Mutational analysis of a minibinder against a RelE/ParE family toxin

The binder covered a largely nonpolar patch of helices and an adjoining strand on its target, a type II toxin-antitoxin system RelE/ParE family toxin from a Verrucomicrobiota bacterium.

Target sequence: MRKPLVVNPEALERLASLSQASRQLCLDAIFGLVEAFGRPHVHSGLSIRKLRPSVFECRAGLDLRILFRDRPESLQVAFIGTHDEVQHELKRGKYG

Starting binder, 92 residues: ESVFEKFDKLVKKFDPGDPTFRFIVHKILKALTRAATSKLSPKNKARVQRKMEKEIKEAFKDKDADPIDIYKKVRKILKEEVEKAGEEDELQ

Co-folded model of the target and the binder:
């Protein structure tokens, strides 16, 4: 059984602020992430990139990135933002 | 402002006619469960979270159910469970 997907409140707030089109792109990426993560030979077009030992990034459209964590009990969508917003989020020290 | 009031406001930010709304409500309820149980004892936190996973799963089996009605139903159950568990923790 695959790990459950959890979306953090901050990421839910960001999804609420996005246009419907951008929200759909993020959700498509999140669904693809559930199928592709841990399967390096599955080609999804998500451009998954490892940033820390358990912290990863994938793309949602041209401008948005999804920051997620591979936790023992869940795959956690922690943050959604532009490249610069993700870089600032990573500097807050929450991600090791 | 209580965690339940914060999440009520979050749900209201989404358009119910959005094709993603049902999925969003599902994830909001899981996030609300984690937030509302955060201060419970480890034993009661795990128990309430397991119950709510089942309640959410059961509520979403009905493909015709309105996601707003699902939110209201599950939120009520969660609030009652957290109140009962908090009373148990204090009676140690």
């Amino acid at each position: 059984m695959r790990k459950p997907l959890v979306v953090n409140p901050e990421a839910l707030e960001r999804l609420a602020s996005l246009s419907q089109a951008s929200r759909q792109l993020c959700l498509d990426a999140i669904f693809g992430l559930v199928e592709a993560f841990g399967r390096p030979h599955v080609h999804s077009g998500l451009s998954i990139r490892k940033l820390r030992p358990s912290v990863f990034e994938c793309r949602a459209g041209l401008d948005l990135r999804i920051l997620f964590r591979d936790r023992p009990e869940s795959l956690q969508v922690a943050f959604i933002g532009t490249h610069d917003e993700v870089q600032h989020e990573l500097k807050r020290g929450k991600y090791g | 402002e209580s965690v339940f009031e914060k999440f009520d406001k979050l749900v209201k930010k989404f358009d119910p006619g959005d094709p993603t709304f049902r999925f969003i409500v599902h994830k909001i309820l899981k996030a609300l469960t984690r937030a509302a149980t955060s201060k419970l004892s480890p034993k009661n936190k795990a128990r309430v979270q397991r119950k709510m996973e089942k309640e959410i799963k059961e509520a979403f089996k009905d493909k015709d159910a309105d996601p707003i009605d699902i939110y209201k139903k599950v939120r009520k159950i969660l609030k009652e469970e957290v109140e009962k568990a908090g009373e148990e923790d204090e009676l140690q």

The binder's first helix and the following loop lay over target P9, L12, E13, L15 and A16, extending to Q20 and R23. Its second helix met target L12, L27 and F31 and the strand from L5 to V7. All structures and outcomes described here were computed, and none was tested experimentally. Each candidate was made from the best design so far, termed the parent, and its mutations were retained only where stated.

1. L10V+D18H altered binder L10, which rested against target L12 and E13, and loop residue D18, which touched Q20 and formed a salt bridge with R23. This binder was predicted to bind far less avidly than the parent. V10 met target A16 instead, H18 hydrogen-bonded to Q24, and binder F7 and K13 lost their links to P9 and E13. Valine may have been too short to reach L12.

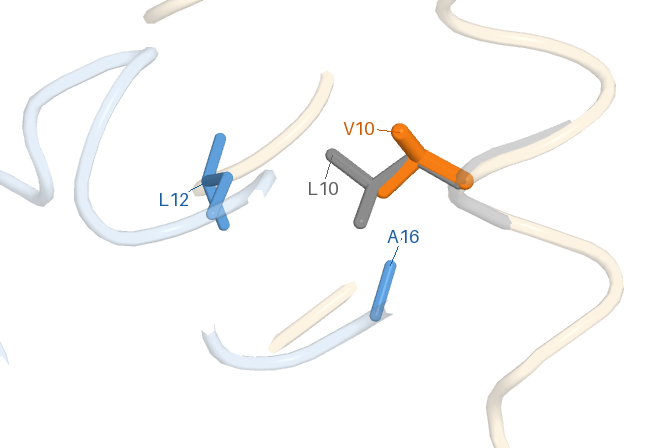
L10V with the parent overlaid on the candidate's pose, showing the old side chain in gray, the new in orange, and target L12 and A16 in blue. Dashes in these pictures mark polar contacts in a single prediction; the text follows the consensus of the predictions, so the two can differ.

2. L10M+K27N changed the same leucine and binder K27, which lay against target V7 from the second helix. The change decreased predicted affinity. Both new residues kept their predecessors' partners, and binder D18 left target Q20, so the contacts offered little explanation.

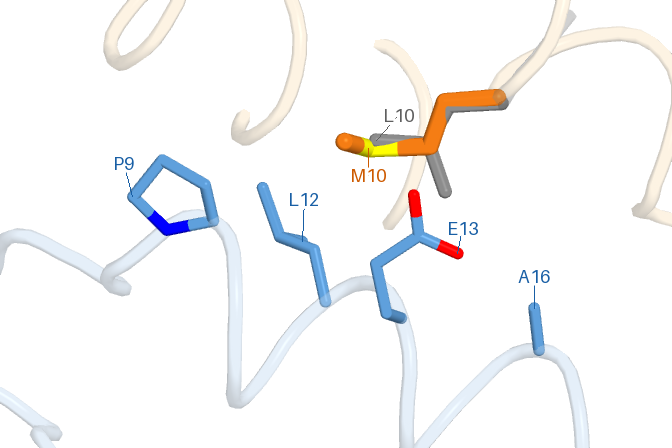
L10M beside target P9, L12, E13 and A16.

3. F7I+K13H replaced two residues of the binder's first helix: F7, which covered target P9, and K13, which paired with E13 and touched A16. The variant was predicted to bind far worse. It could not be placed reliably, though losing an aromatic ring against proline may have contributed.

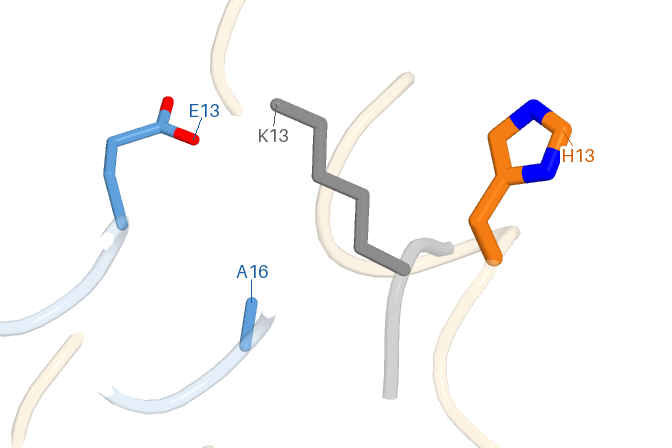
K13H overlaid on the parent's pose, with target E13 and A16.

4. K30Q+I68K altered binder K30, which hydrogen-bonded to the backbone of target L5, and I68, a fourth-helix residue without steady target contact. This binder was expected to bind far more avidly and became the parent. Q30 only grazed L5 and V6, K68 made no lasting contact, and binder K27 took over the bond to L5. K27 may have been the better-placed donor, but neither mutation could be credited alone.

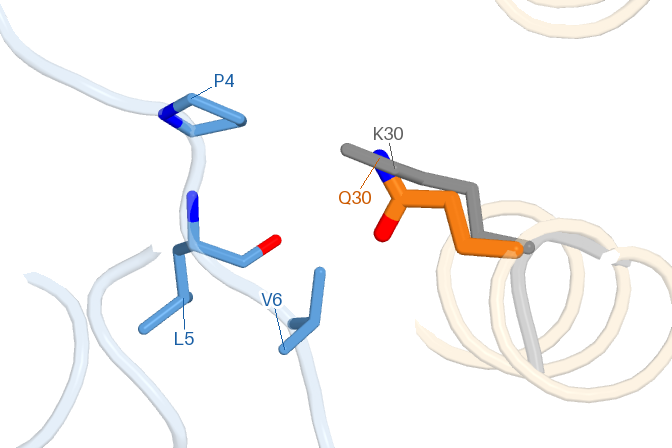
K30Q beside target P4, L5 and V6.

5. F7E+I28V changed binder F7, over target P9, and I28, which met L12 from the second helix. The change sharply decreased predicted affinity. No dependable pose emerged; a charge beside proline and a shorter side chain beside leucine plausibly suited this nonpolar patch poorly.

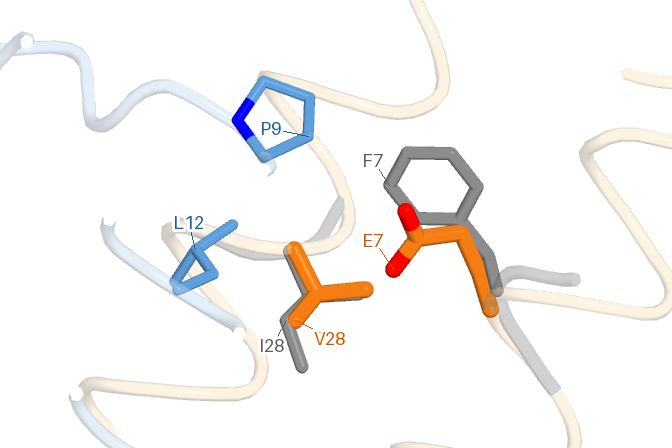
F7E+I28V overlaid on the parent's pose, with target P9 and L12.

6. F14H+F23K replaced binder F14, which lay against target L15, A16 and R23, and F23, which covered L27 and F31. The variant bound far worse in the prediction. The binder adopted a different pose, with H14 at target V6 and K23 lacking a steady partner, suggesting that one or both phenylalanines had anchored the original arrangement.

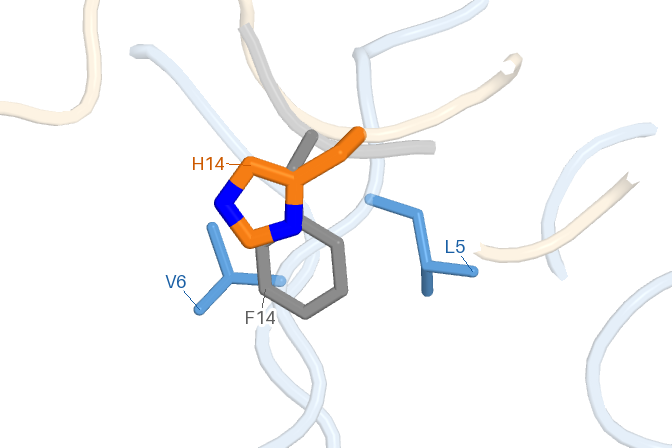
F14H with the parent overlaid on the candidate's pose, beside target L5 and V6.

7. K27E+R34E reversed the charges of binder K27, which bonded to the target L5 backbone and touched V7, and R34, which brushed V6. This binder was predicted to bind far less avidly than the parent. Its placement was uncertain, but a glutamate side chain cannot donate lysine's hydrogen bond, which may have mattered.

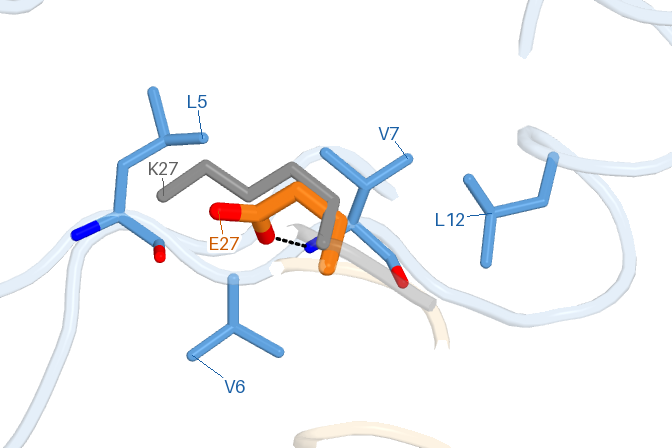
K27E among target L5, V6, V7 and L12.

8. L10M+R34K altered binder L10, against target L12 and E13, and R34, at the edge of V6. The change left predicted affinity about the same, and the parent was kept. M10 retained leucine's partners, while K34 had no steady contact. Binder I24 gained target R23, F14 lost L15, and K13 lost its salt bridge to E13. Methionine thus seemed an adequate nonpolar substitute, pointing to K27N as the likelier cause in candidate 2.

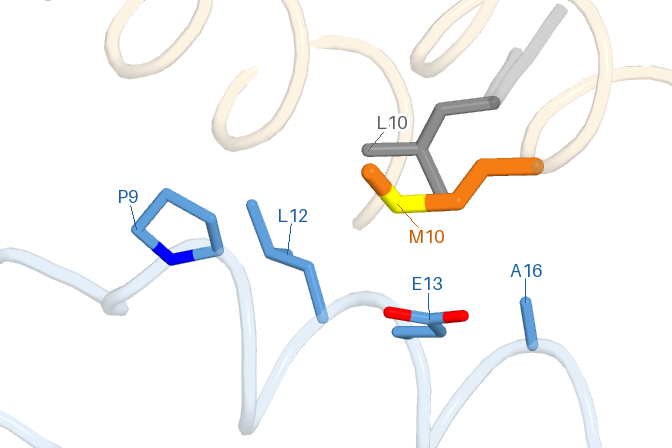
L10M with target P9, L12, E13 and A16.

9. D18S+E53N replaced binder D18, which touched target Q20 and paired with R23, and E53, a third-helix residue without steady contact. The variant was predicted to bind better and became the parent. Neither new residue engaged the target consistently, but binder F23 now also reached target I30. The salt bridge appeared dispensable; fuller nonpolar packing or reduced negative charge may have helped, although the mutations were not tested separately.

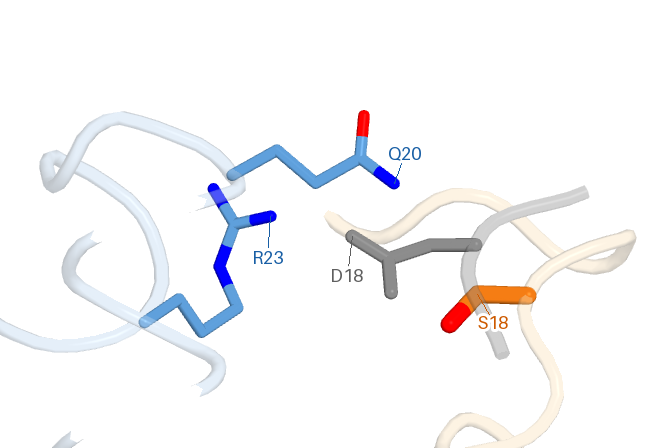
D18S beside target Q20 and R23.

10. K27L+N53E changed binder K27, still bonded to target L5 and resting on V7, and restored glutamate at the noncontacting position 53. This binder was expected to bind far less avidly than the parent. The leucine kept V7 without the hydrogen bond, E53 grazed target P4, and binder A31 lost a contact the parent made with P9. Nonpolar contact alone may have been insufficient at position 27, though the reversion could also have contributed.

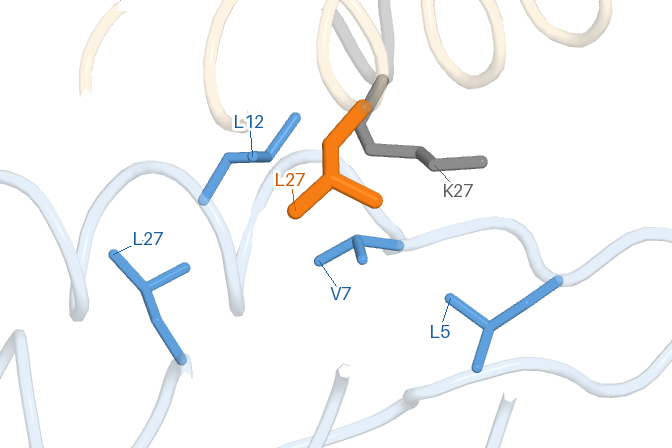
K27L among target L5, V7, L12 and L27.

11. L10T+K27W altered binder L10, on target L12 and E13, and K27, at L5 and V7. The change greatly decreased computed affinity. No reliable pose was found. Threonine may have been too small and polar for L12, or tryptophan too bulky beside the strand.

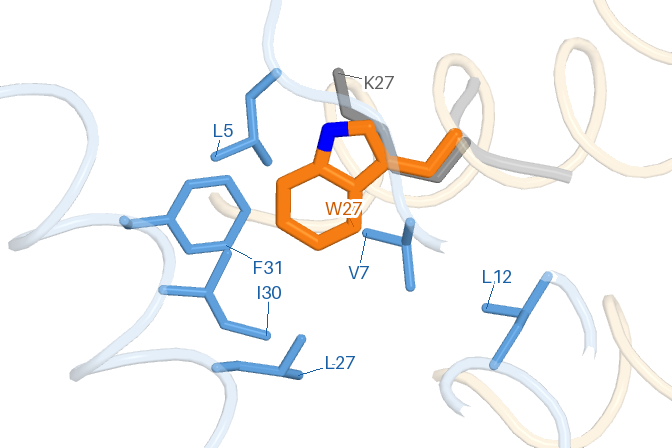
K27W among target L5, V7, L12, L27, I30 and F31.

12. G17N+K27Q replaced binder G17, a loop residue with no steady partner, and K27, the donor to target L5. The variant was predicted to bind far worse. N17 remained unengaged, yet Q27 bonded to the backbones of L5 and V7 and touched V6 and V7. Binder T20 gained target F31 and F23 gained L5, while F7 lost P9. These contacts did not readily explain the result; lysine's charge or glycine's backbone freedom may have mattered.

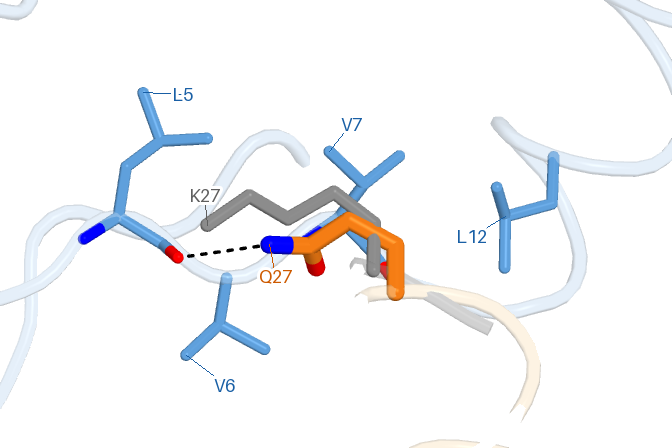
K27Q beside target L5, V6, V7 and L12.

13. F7W+K27M changed binder F7, over target P9, and K27, at L5 and V7. This binder was modelled as binding far less avidly than the parent. Its position was unresolved. Methionine approximates lysine's length without its charged tip, a possible cause alongside the larger ring at position 7.

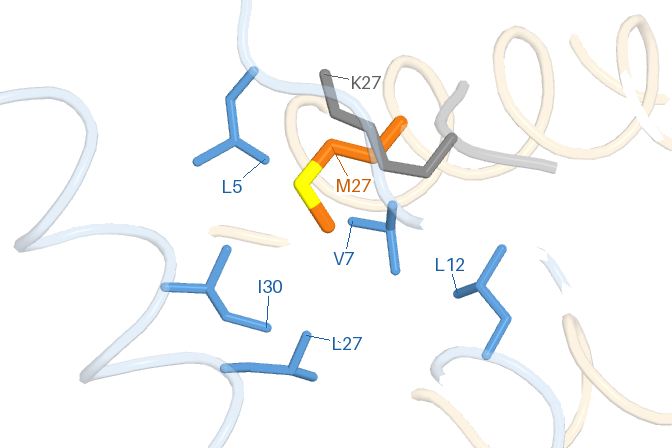
K27M among target L5, V7, L12, L27 and I30.

14. K27Y+A31V altered binder K27, on the target strand, and A31, one helical turn away against target P9. The change markedly decreased predicted affinity. Without a trustworthy pose, crowding by the bulkier side chains and loss of the lysine amine remained conjectures.

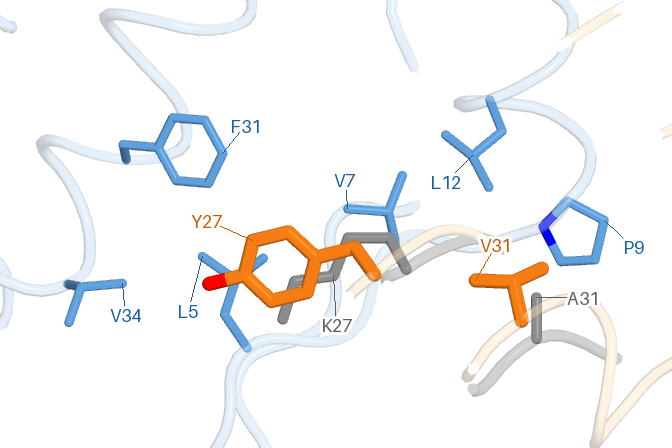
K27Y+A31V with target L5, V7, P9, L12, F31 and V34.

15. T20N+K27A replaced binder T20, which met target L27 from the second helix, and K27, at L5 and V7. The variant was expected to bind far worse. N20 touched target L27 and F31, and binder F23 gained L5, but A27 kept only V7 and A31 lost P9. The added packing apparently did not compensate for removing lysine's amine, although T20N may have carried its own cost.

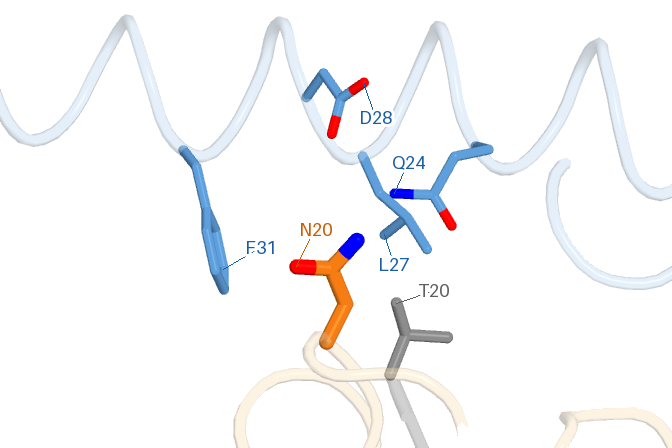
T20N beside target Q24, L27, D28 and F31.

16. I28A+R34K changed binder I28, against target L12, and R34, which in this parent skimmed Q76. This binder was predicted to bind far less avidly. A28 scarcely reached L12, K34 still skimmed Q76, and binder I24 lost target L27. Because R34K had been tolerated in candidate 8, the loss of nonpolar bulk at position 28 was the likelier cause.

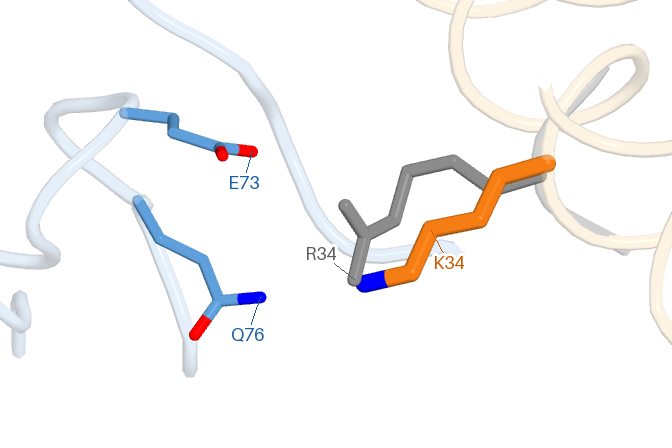
R34K beside target E73 and Q76.

The best design was candidate 9, which carried D18S+K30Q+E53N+I68K and was predicted to bind far better than the starting binder.

Final sequence: ESVFEKFDKLVKKFDPGSPTFRFIVHKILQALTRAATSKLSPKNKARVQRKMNKEIKEAFKDKDADPKDIYKKVRKILKEEVEKAGEEDELQ

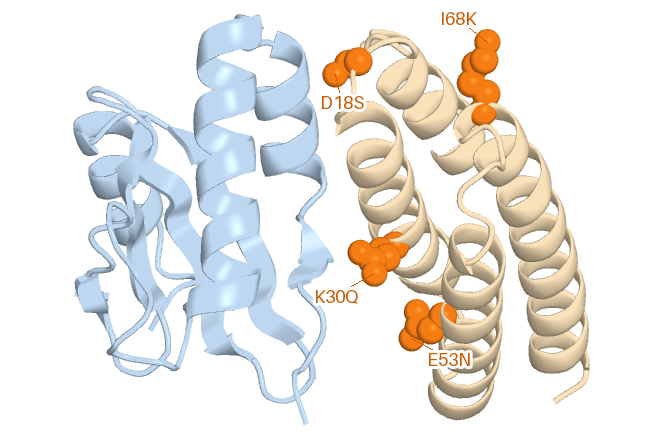
The final complex, with the target in pale blue, the binder in pale orange and side chains differing from the start as orange spheres.

Overall, the predictions favored nonpolar coverage of the target helices. Aromatic binder residues sat on target P9 (F7), on L15, A16 and R23 (F14), and on L27, I30 and F31 (F23). Target L12 was best served by sizeable aliphatic side chains: leucine or methionine at binder position 10 and isoleucine at 28. Binder T20 and I24 against target L27, and the small A31 against P9, completed the patch. At the strand, the predictions favored binder K27, lying along V7 and bonding to the L5 backbone, with glutamine nearby at position 30. Every candidate replacing K27 lost predicted affinity, although each carried a second mutation.

The changes to avoid, on this computed evidence, were replacing that lysine and making the nonpolar anchors smaller or polar. The salt bridges to target E13 and R23 appeared less important, and additional contacts did not by themselves ensure better predicted binding.